The surface covered by the binder lay across several β-strands of the target and the helices and loops beside them, and included both nonpolar and charged side chains. The target was a Streptomyces nucleotide-binding protein (annotated as truncated by insertion of ISSav4C), or possibly one domain of it, and the binder was a helical minibinder of 78 residues.

Target sequence: MLKEIATRFRTREVRSGQVLFEAGQPVTEAYVIAHGRFTRYTAGKYGEEETIGVVTDGDQMGDEAIGQSDPLWLSSVRAETAGVVLVLPWDVVTEFTERVPSLAAHLVGLR

Starting binder: SNKSGKLTELLEALIEIFEELEEEGEVENEEADELIEEYKKLKKEGKEGSYRYPEVFAELILLLMEIIIEHEEEEEEQ

Predicted structure:
Amino acid sequence: MLKEIATRFRTREVRSGQVLFEAGQPVTEAYVIAHGRFTRYTAGKYGEEETIGVVTDGDQMGDEAIGQSDPLWLSSVRAETAGVVLVLPWDVVTEFTERVPSLAAHLVGLR
Amino acid sequence: SNKSGKLTELLEALIEIFEELEEEGEVENEEADELIEEYKKLKKEGKEGSYRYPEVFAELILLLMEIIIEHEEEEEEQ
């Protein structure tokens, strides 16, 4: 149902210091940052934290998993400030592509 | 920067589908027209970091998905 699909895009509050996800964990949802500053990082050669970048308002995370089988996070993300993220569960995207063949054709080209 | 991610590509594919259907006279939606214009304006002006951008982004994905699914279902009933 379109109504059920629409309500699955959720707002989630995050706290400063909160880890949203860690490298190696399954990707089960995508995020769009509404407010906040987040650090993307991975483990360095000697186990230290190695910053890859900063993401902020309007940036996406987890969208790269569209069209992949059993995707894993390639990096970790931690909130540096309090914030809000918009959450799109992965199963919503897959249900949508199954119901709209023309969209599925477009998304195949996105891989 | 992640502002050009696959959710953006999804949204822009949805816009393309909607605009094609609208040009063919298959769908019509004033709210979608207005949100698409606002989305394009925000991108053109480099305002992907504004508070308005994620609101327009999410609203437009949901609205376009609804319009396109309803159109597909009507075609199946025919």

All structures and binding effects described here were computed, and none was measured. Each variant was made from the best design so far, called the template, and compared with it. Replacements always refer to the binder. The first template was the starting design, which could not be placed reliably on the target.

## Variant 1: position 69

With p.Ile69Lys, predicted binding was essentially unchanged. The replacement put a positive charge in place of a branched hydrocarbon in helix 3. Neither design had a dependable binding mode, so the comparison revealed little about this position, and the starting design remained the template.

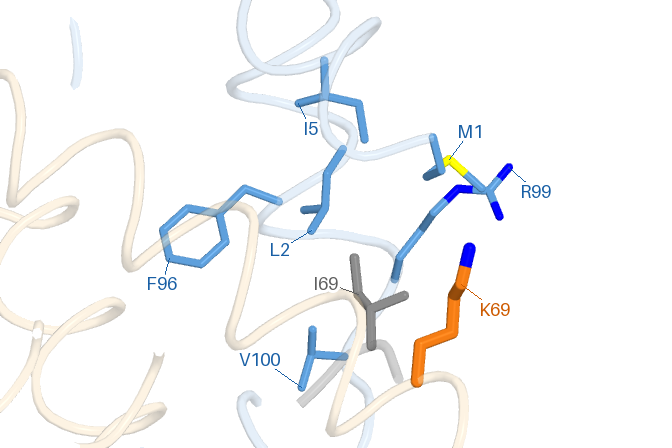
Close-up of p.Ile69Lys with target Ile5, Phe96, Arg99 and Val100, showing the old side chain in gray, the new one in orange and target residues in blue. In every panel, a dashed line is a polar contact in that particular model; the text follows the consensus of the predictions, so the two can differ.

## Variant 2: positions 1 and 3

The pair p.Ser1Thr + p.Lys3His ranked about level with the template. Both replacements lay in the N-terminal loop, one adding a methyl group and the other exchanging a charged chain for an imidazole ring. The binder's placement stayed uncertain, and neither was kept.

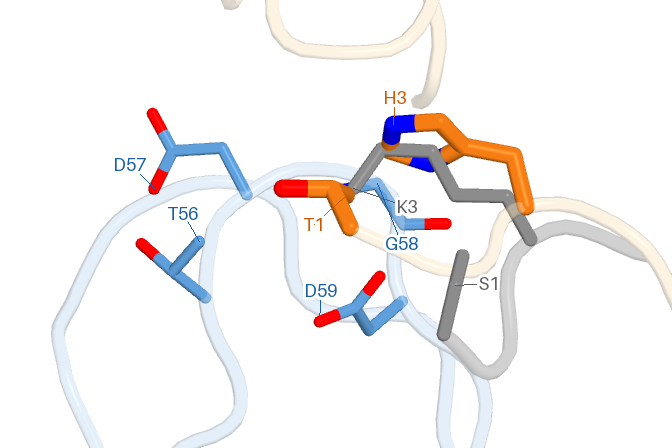
Close-up of p.Ser1Thr + p.Lys3His with target Thr56, Asp57, Gly58 and Asp59.

## Variant 3: positions 54 and 58

Predicted binding was far stronger with p.Pro54Gln + p.Ala58Met, and a well-defined complex appeared. The new residues sat one turn apart in helix 3, facing the target's strands. Gln54 rested against target Val32, Ala34 and Gly58, while Met58 reached target Phe9, Leu86, Val87 and Leu88.

Methionine can fill a nonpolar space beyond the reach of alanine, and replacing proline restores a backbone NH that may have steadied the helix. Neither replacement was tested alone, so the credit belonged to the pair. This variant became the template.

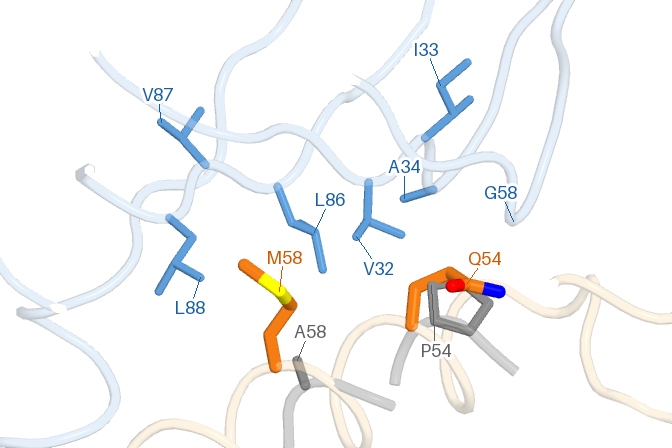
Close-up of p.Pro54Gln + p.Ala58Met with target Val32, Ala34, Gly58, Leu86, Val87 and Leu88.

## Variant 4: position 51

The replacement p.Tyr51Met underperformed in silico. In helix 3, Met51 touched target Ala34 and Val84 just as the tyrosine had, so no lost partner explained the decline. A rigid, flat ring may have covered these small nonpolar residues better than a flexible chain. Tyr51 was retained.

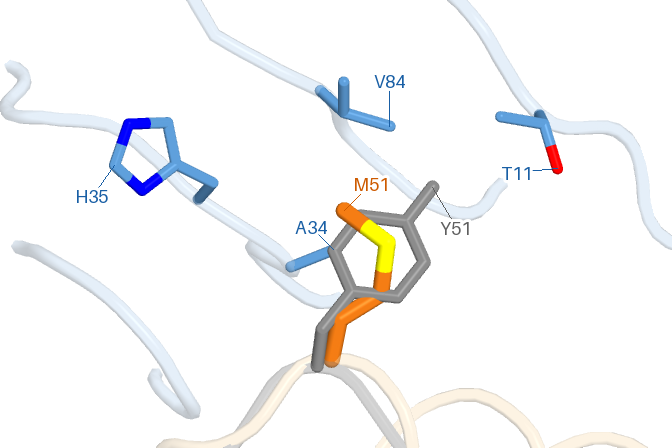
Close-up of p.Tyr51Met with target Thr11, Ala34, His35 and Val84.

## Variant 5: positions 54 and 65

The modelled interaction got much weaker with p.Gln54Leu + p.Met65Leu, both in helix 3. Leu54 kept the glutamine's partners, target Val32, Ala34 and Gly58. Met65 had spanned target Val92 and Phe96, whereas the shorter leucine reached only Phe96. Elsewhere, binder Leu10 gained target Leu103, and binder Tyr51 lost target Val84.

Reduced reach at 65 or the loss of the amide at 54 could have been responsible. The pair was discarded.

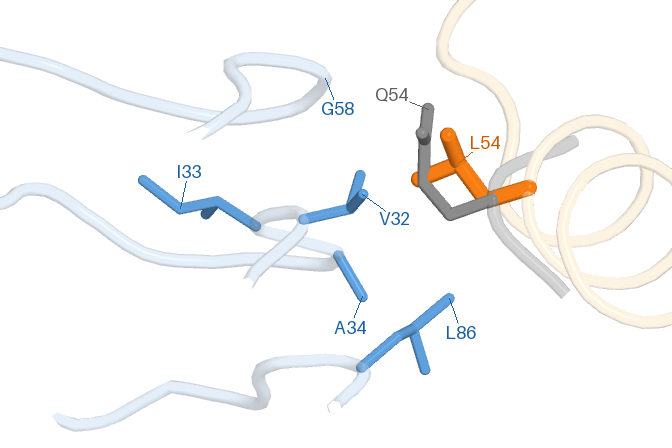
Close-up of p.Gln54Leu with target Val32, Ala34, Gly58 and Leu86.

## Variant 6: position 7

The design carrying p.Leu7Ala ranked far worse and no longer docked convincingly. Leu7, in helix 1, had lain against target Gln60 and Asp63 and made a backbone hydrogen bond to Gln60. Alanine has the same backbone groups, which suggested that the leucine side chain was needed to seat this end of the helix. Leu7 stayed.

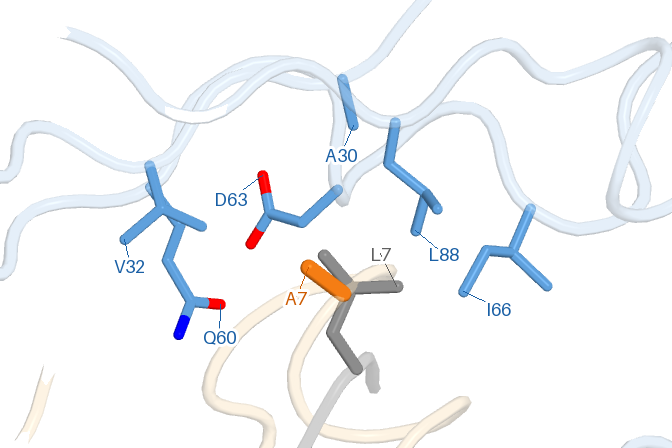
Close-up of p.Leu7Ala with target Val32, Gln60, Asp63 and Leu88.

## Variant 7: positions 7 and 31

Predicted binding was greatly reduced by p.Leu7Val + p.Glu31Val. Val7 preserved the backbone hydrogen bond to target Gln60 and touched target Val32, Gln60 and Leu88, but no longer Asp63. Position 31, in helix 2, had no persistent partner before or after.

The binder shifted. Its Ala13 and Glu16 met target His106, while its Tyr51 left target Ala34 and Val84 and its Gln54 left target Val32. As with alanine, a smaller residue at 7 may have seated the binder poorly, although a contribution from position 31 could not be excluded. The template stood.

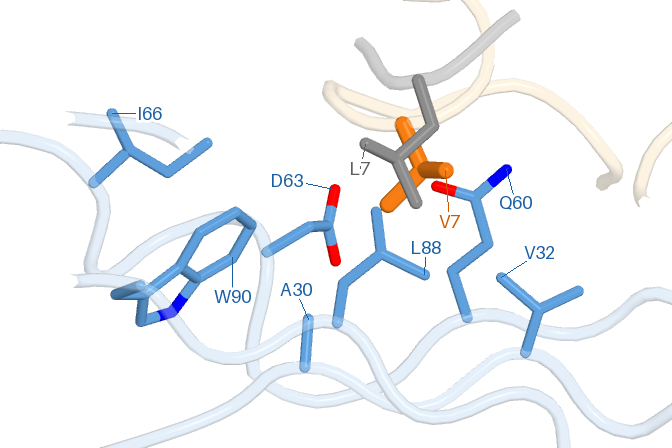
Close-up of p.Leu7Val with target Val32, Gln60, Asp63 and Leu88.

## Variant 8: positions 3 and 73

No appreciable change in predicted binding followed p.Lys3Ala + p.Glu73Asp. Alanine in the N-terminal loop gave up the lysine's contact with target Gly58 and its salt bridge to target Asp59. In helix 3, the shorter Asp73 maintained the salt bridge to target Arg99. The loop's ion pair therefore seemed dispensable, as solvent-exposed pairs often are. The replacements were not adopted.

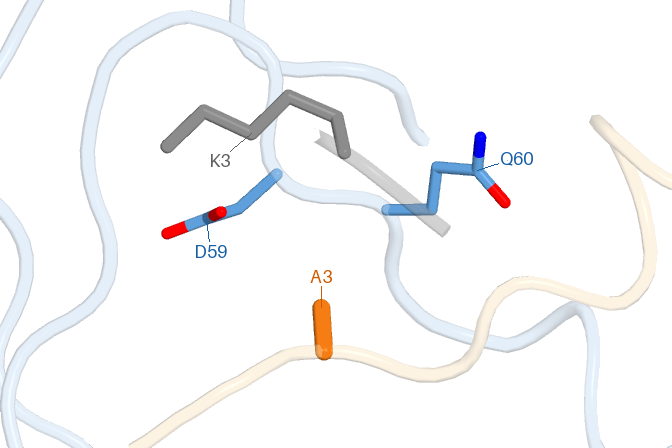
Close-up of p.Lys3Ala with target Asp59 and Gln60, with the old binder laid onto the new pose.

## Variant 9: positions 63 and 71

The combination p.Leu63Pro + p.His71Tyr underperformed badly in silico. Pro63 lost the leucine's contact with target Ile5, and neither residue at 71 engaged the target consistently. Binder Glu66 and Glu70 picked up target Leu2 and binder Leu10 picked up target Leu103, but binder Tyr51 lost target Val84.

Proline cannot donate a backbone hydrogen bond, so distortion in the middle of helix 3 was the likeliest cause, though it was not isolated. Both replacements were dropped.

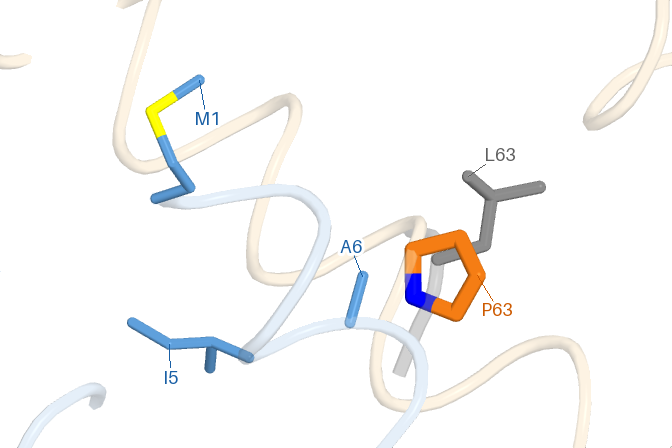
Close-up of p.Leu63Pro with target Met1, Ile5 and Ala6.

## Variant 10: positions 49 and 62

With p.Gly49Tyr + p.Leu62Asn, predicted binding was much weaker. Loop position 49 only grazed target Asp57 in either form. Leu62, in helix 3, had nestled among target Ile5, Arg8, Phe9 and Leu88, of which asparagine retained only Phe9. Binder Glu59 also lost that phenylalanine, while binder Ile61 gained it, and helix 1 acquired contacts with target His106 and Leu110.

A small polar amide probably suited this largely nonpolar site poorly, but removing a flexible loop glycine may also have carried a cost. Neither replacement went forward.

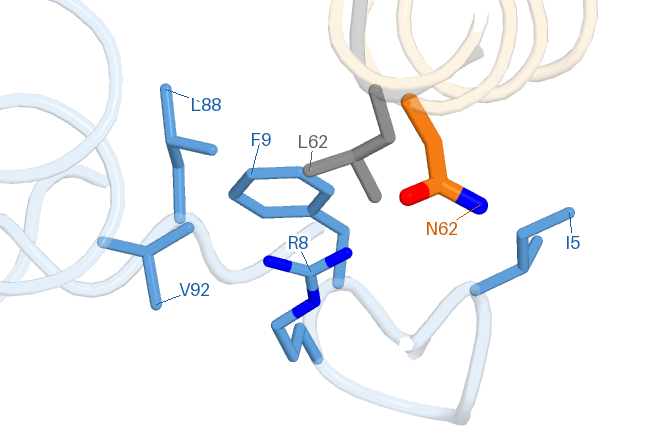
Close-up of p.Leu62Asn with target Ile5, Arg8, Phe9, Leu88 and Val92.

## Variant 11: positions 10 and 65

The variant p.Leu10Asn + p.Met65Arg ranked far worse, and its position on the target became uncertain. Leu10 in helix 1 had contacted target Leu107, and Met65 in helix 3 had contacted target Val92 and Phe96. Both replacements brought strongly polar groups to hydrophobic partners, where shedding water would be costly. Either could have upset the complex, and neither was kept.

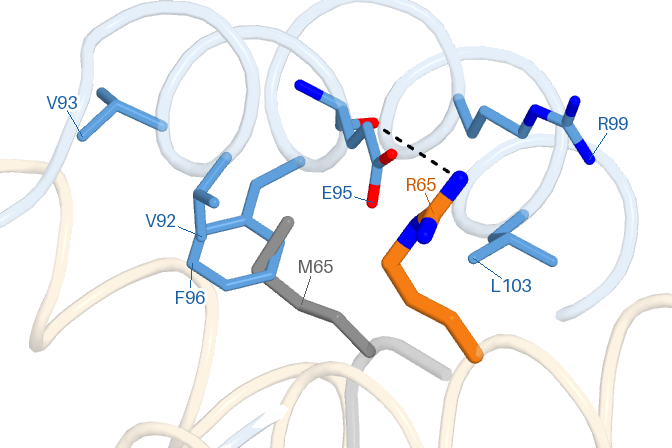
Close-up of p.Met65Arg with target Val92, Glu95, Phe96, Arg99 and Leu103.

## Variant 12: position 54

On its own, p.Gln54Ile made the modelled interaction much weaker. Isoleucine still touched target Val32 and Gly58 but lost Ala34, and nearby binder Tyr51 lost target Val84, as it had in the Leu54 variant. Both results suggested that a branched hydrocarbon fitted here less well than the slender glutamine, even against nonpolar partners. Gln54 was retained.

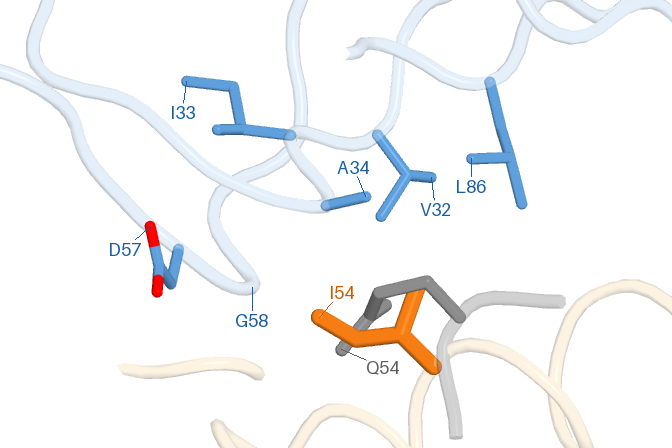
Close-up of p.Gln54Ile with target Val32, Ala34, Asp57, Gly58 and Leu86.

## Variant 13: position 59

Predicted binding was reduced by p.Glu59Phe. The glutamate in helix 3 had touched target Phe9, and the new ring kept that contact and added target Ala6. These contacts did not explain the loss, although a charged group may have been better suited to a partly exposed position. The template was left as it was.

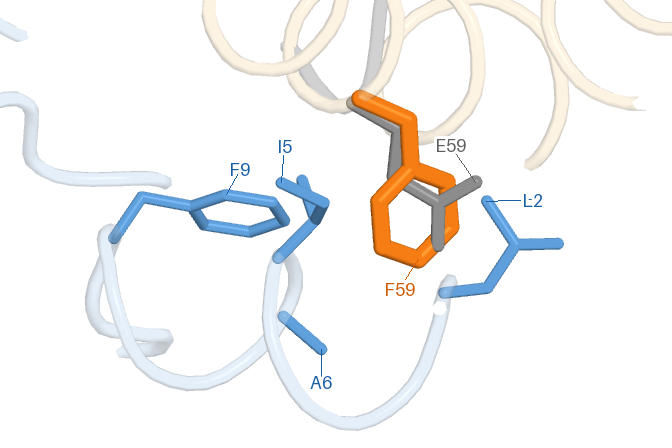
Close-up of p.Glu59Phe with target Leu2, Ile5, Ala6 and Phe9.

## Variant 14: positions 6 and 66

The charge reversals p.Lys6Glu + p.Glu66Arg ranked far worse and left no trustworthy complex. Lys6 in helix 1 had lain against target Asp63 and Ile66, with a backbone hydrogen bond to Asp63. Binder Glu66 in helix 3 had formed a salt bridge with target Arg8. Each replacement would have brought like charges together, so repulsion at either site was plausible. Both were rejected.

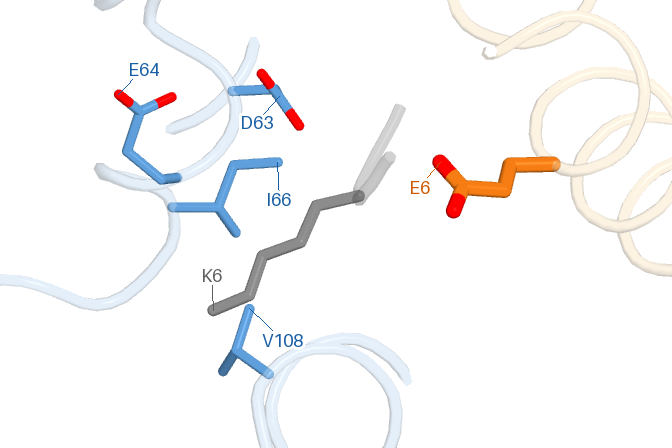
Close-up of p.Lys6Glu with target Asp63, Glu64 and Ile66, with the variant laid onto the earlier design's pose.

## Variant 15: positions 9 and 72

Predicted binding was about the same with p.Glu9Lys + p.Glu72Gln. In helix 1, Lys9 reached target Leu110, where the glutamate had lacked a regular partner. In helix 3, Gln72 turned a marginal contact with target Val100 into a fuller one. Binder Lys6 gained target Leu110 and binder Glu66 gained target Leu2, while binder Glu59 lost target Phe9. These apparently peripheral changes brought no net benefit and were not carried forward.

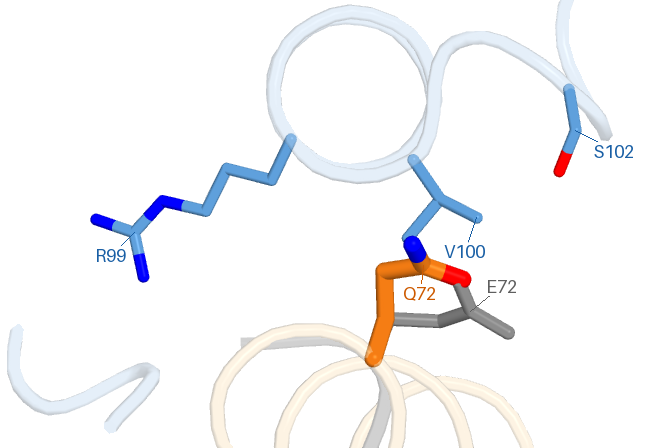
Close-up of p.Glu72Gln with target Arg99, Val100 and Ser102.

## Variant 16: position 63

The replacement p.Leu63Phe performed on a par with the template in silico. The ring kept target Ile5 and added Leu2, while binder Ile68 gained target Phe96 and Val100. This position in helix 3 seemed to accommodate extra bulk without rewarding it, consistent with a backbone explanation for the proline result. Leu63 remained.

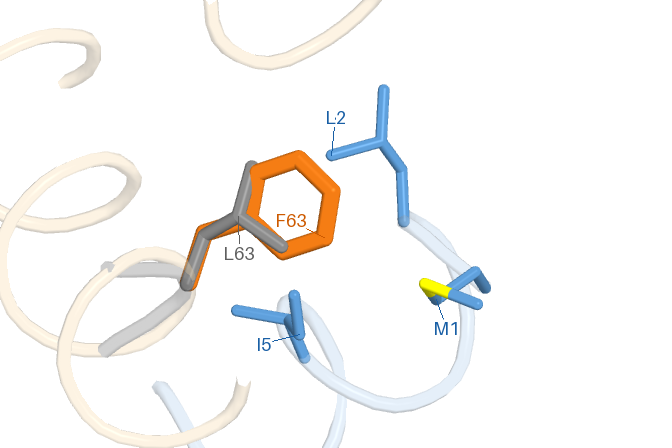
Close-up of p.Leu63Phe with target Met1, Leu2 and Ile5.

## Variant 17: position 69

Predicted binding was improved by p.Ile69Met. Isoleucine had contacted target Phe96 and Arg99, and methionine extended this to Glu95. Elsewhere, binder Glu31 formed a salt bridge with target Arg8, binder Met58 gained target Val32 and binder Glu59 gained target Thr7, while binder Lys3 lost target Gly58.

The longer, unbranched chain may have let helix 3 settle more closely against the target. The earlier lysine at this position offered no fair comparison, having been tested in a binder without a defined placement. This variant became the template.

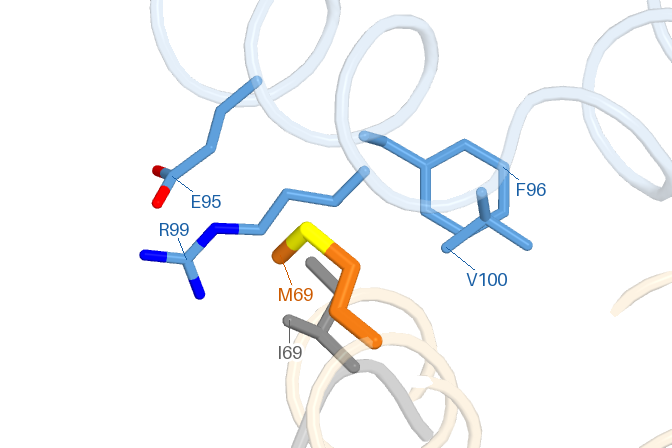
Close-up of p.Ile69Met with target Glu95, Phe96, Arg99 and Val100.

## The resulting design and the target's preferences

The best design overall carried p.Pro54Gln + p.Ala58Met + p.Ile69Met. It ranked far better than the starting design, and its interface was predicted with confidence.

Final binder: SNKSGKLTELLEALIEIFEELEEEGEVENEEADELIEEYKKLKKEGKEGSYRYQEVFMELILLLMEIIMEHEEEEEEQ

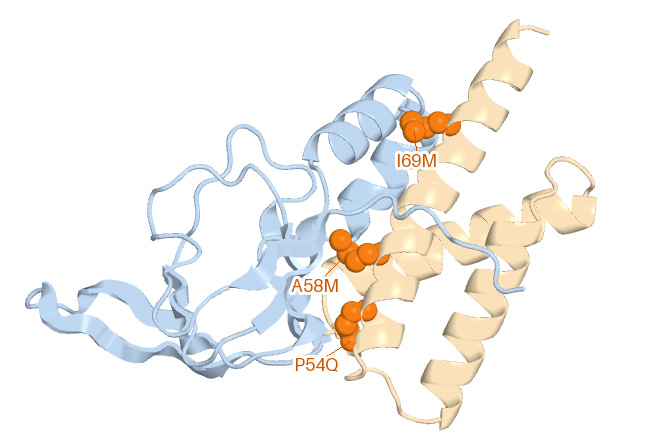
The whole final complex, with the target in pale blue, the binder in pale orange and side chains that differ from the start as orange spheres.

The predictions favored an uninterrupted helix 3 with a mostly nonpolar face. Over the target's strands, they preferred aromatic Tyr51 against target Ala34 and Val84, unbranched Gln54 against target Val32, Ala34 and Gly58, and long, hydrophobic Met58 against target Phe9, Val32 and Leu86 to Leu88. Farther along, binder Leu62 met target Phe9, Leu88 and Val92, and the flexible Met65 and Met69 met target Phe96. Helix 1 contributed a full-sized leucine at 7, beside target Gln60 and Asp63, and another at 10, against target Leu107.

Around this core, the predictions favored complementary charges: binder Lys6 near target Asp63, binder Glu31, Glu59 and Glu66 paired with target Arg8, and an acidic residue at 73 paired with target Arg99. Binder positions 3, 9 and 72 appeared tolerant, and 63 accepted phenylalanine.

Single replacements argued against alanine at 7, methionine at 51, isoleucine at 54 and phenylalanine at 59. Paired replacements, with less certainty about the cause, argued against proline within helix 3, polar residues at 10, 62 or 65, a shorter chain at 65, and reversed charges at 6 or 66. Throughout, the predictions favored side chains whose shape and charge matched their site, and added hydrophobicity or extra contacts alone did not ensure a better rank.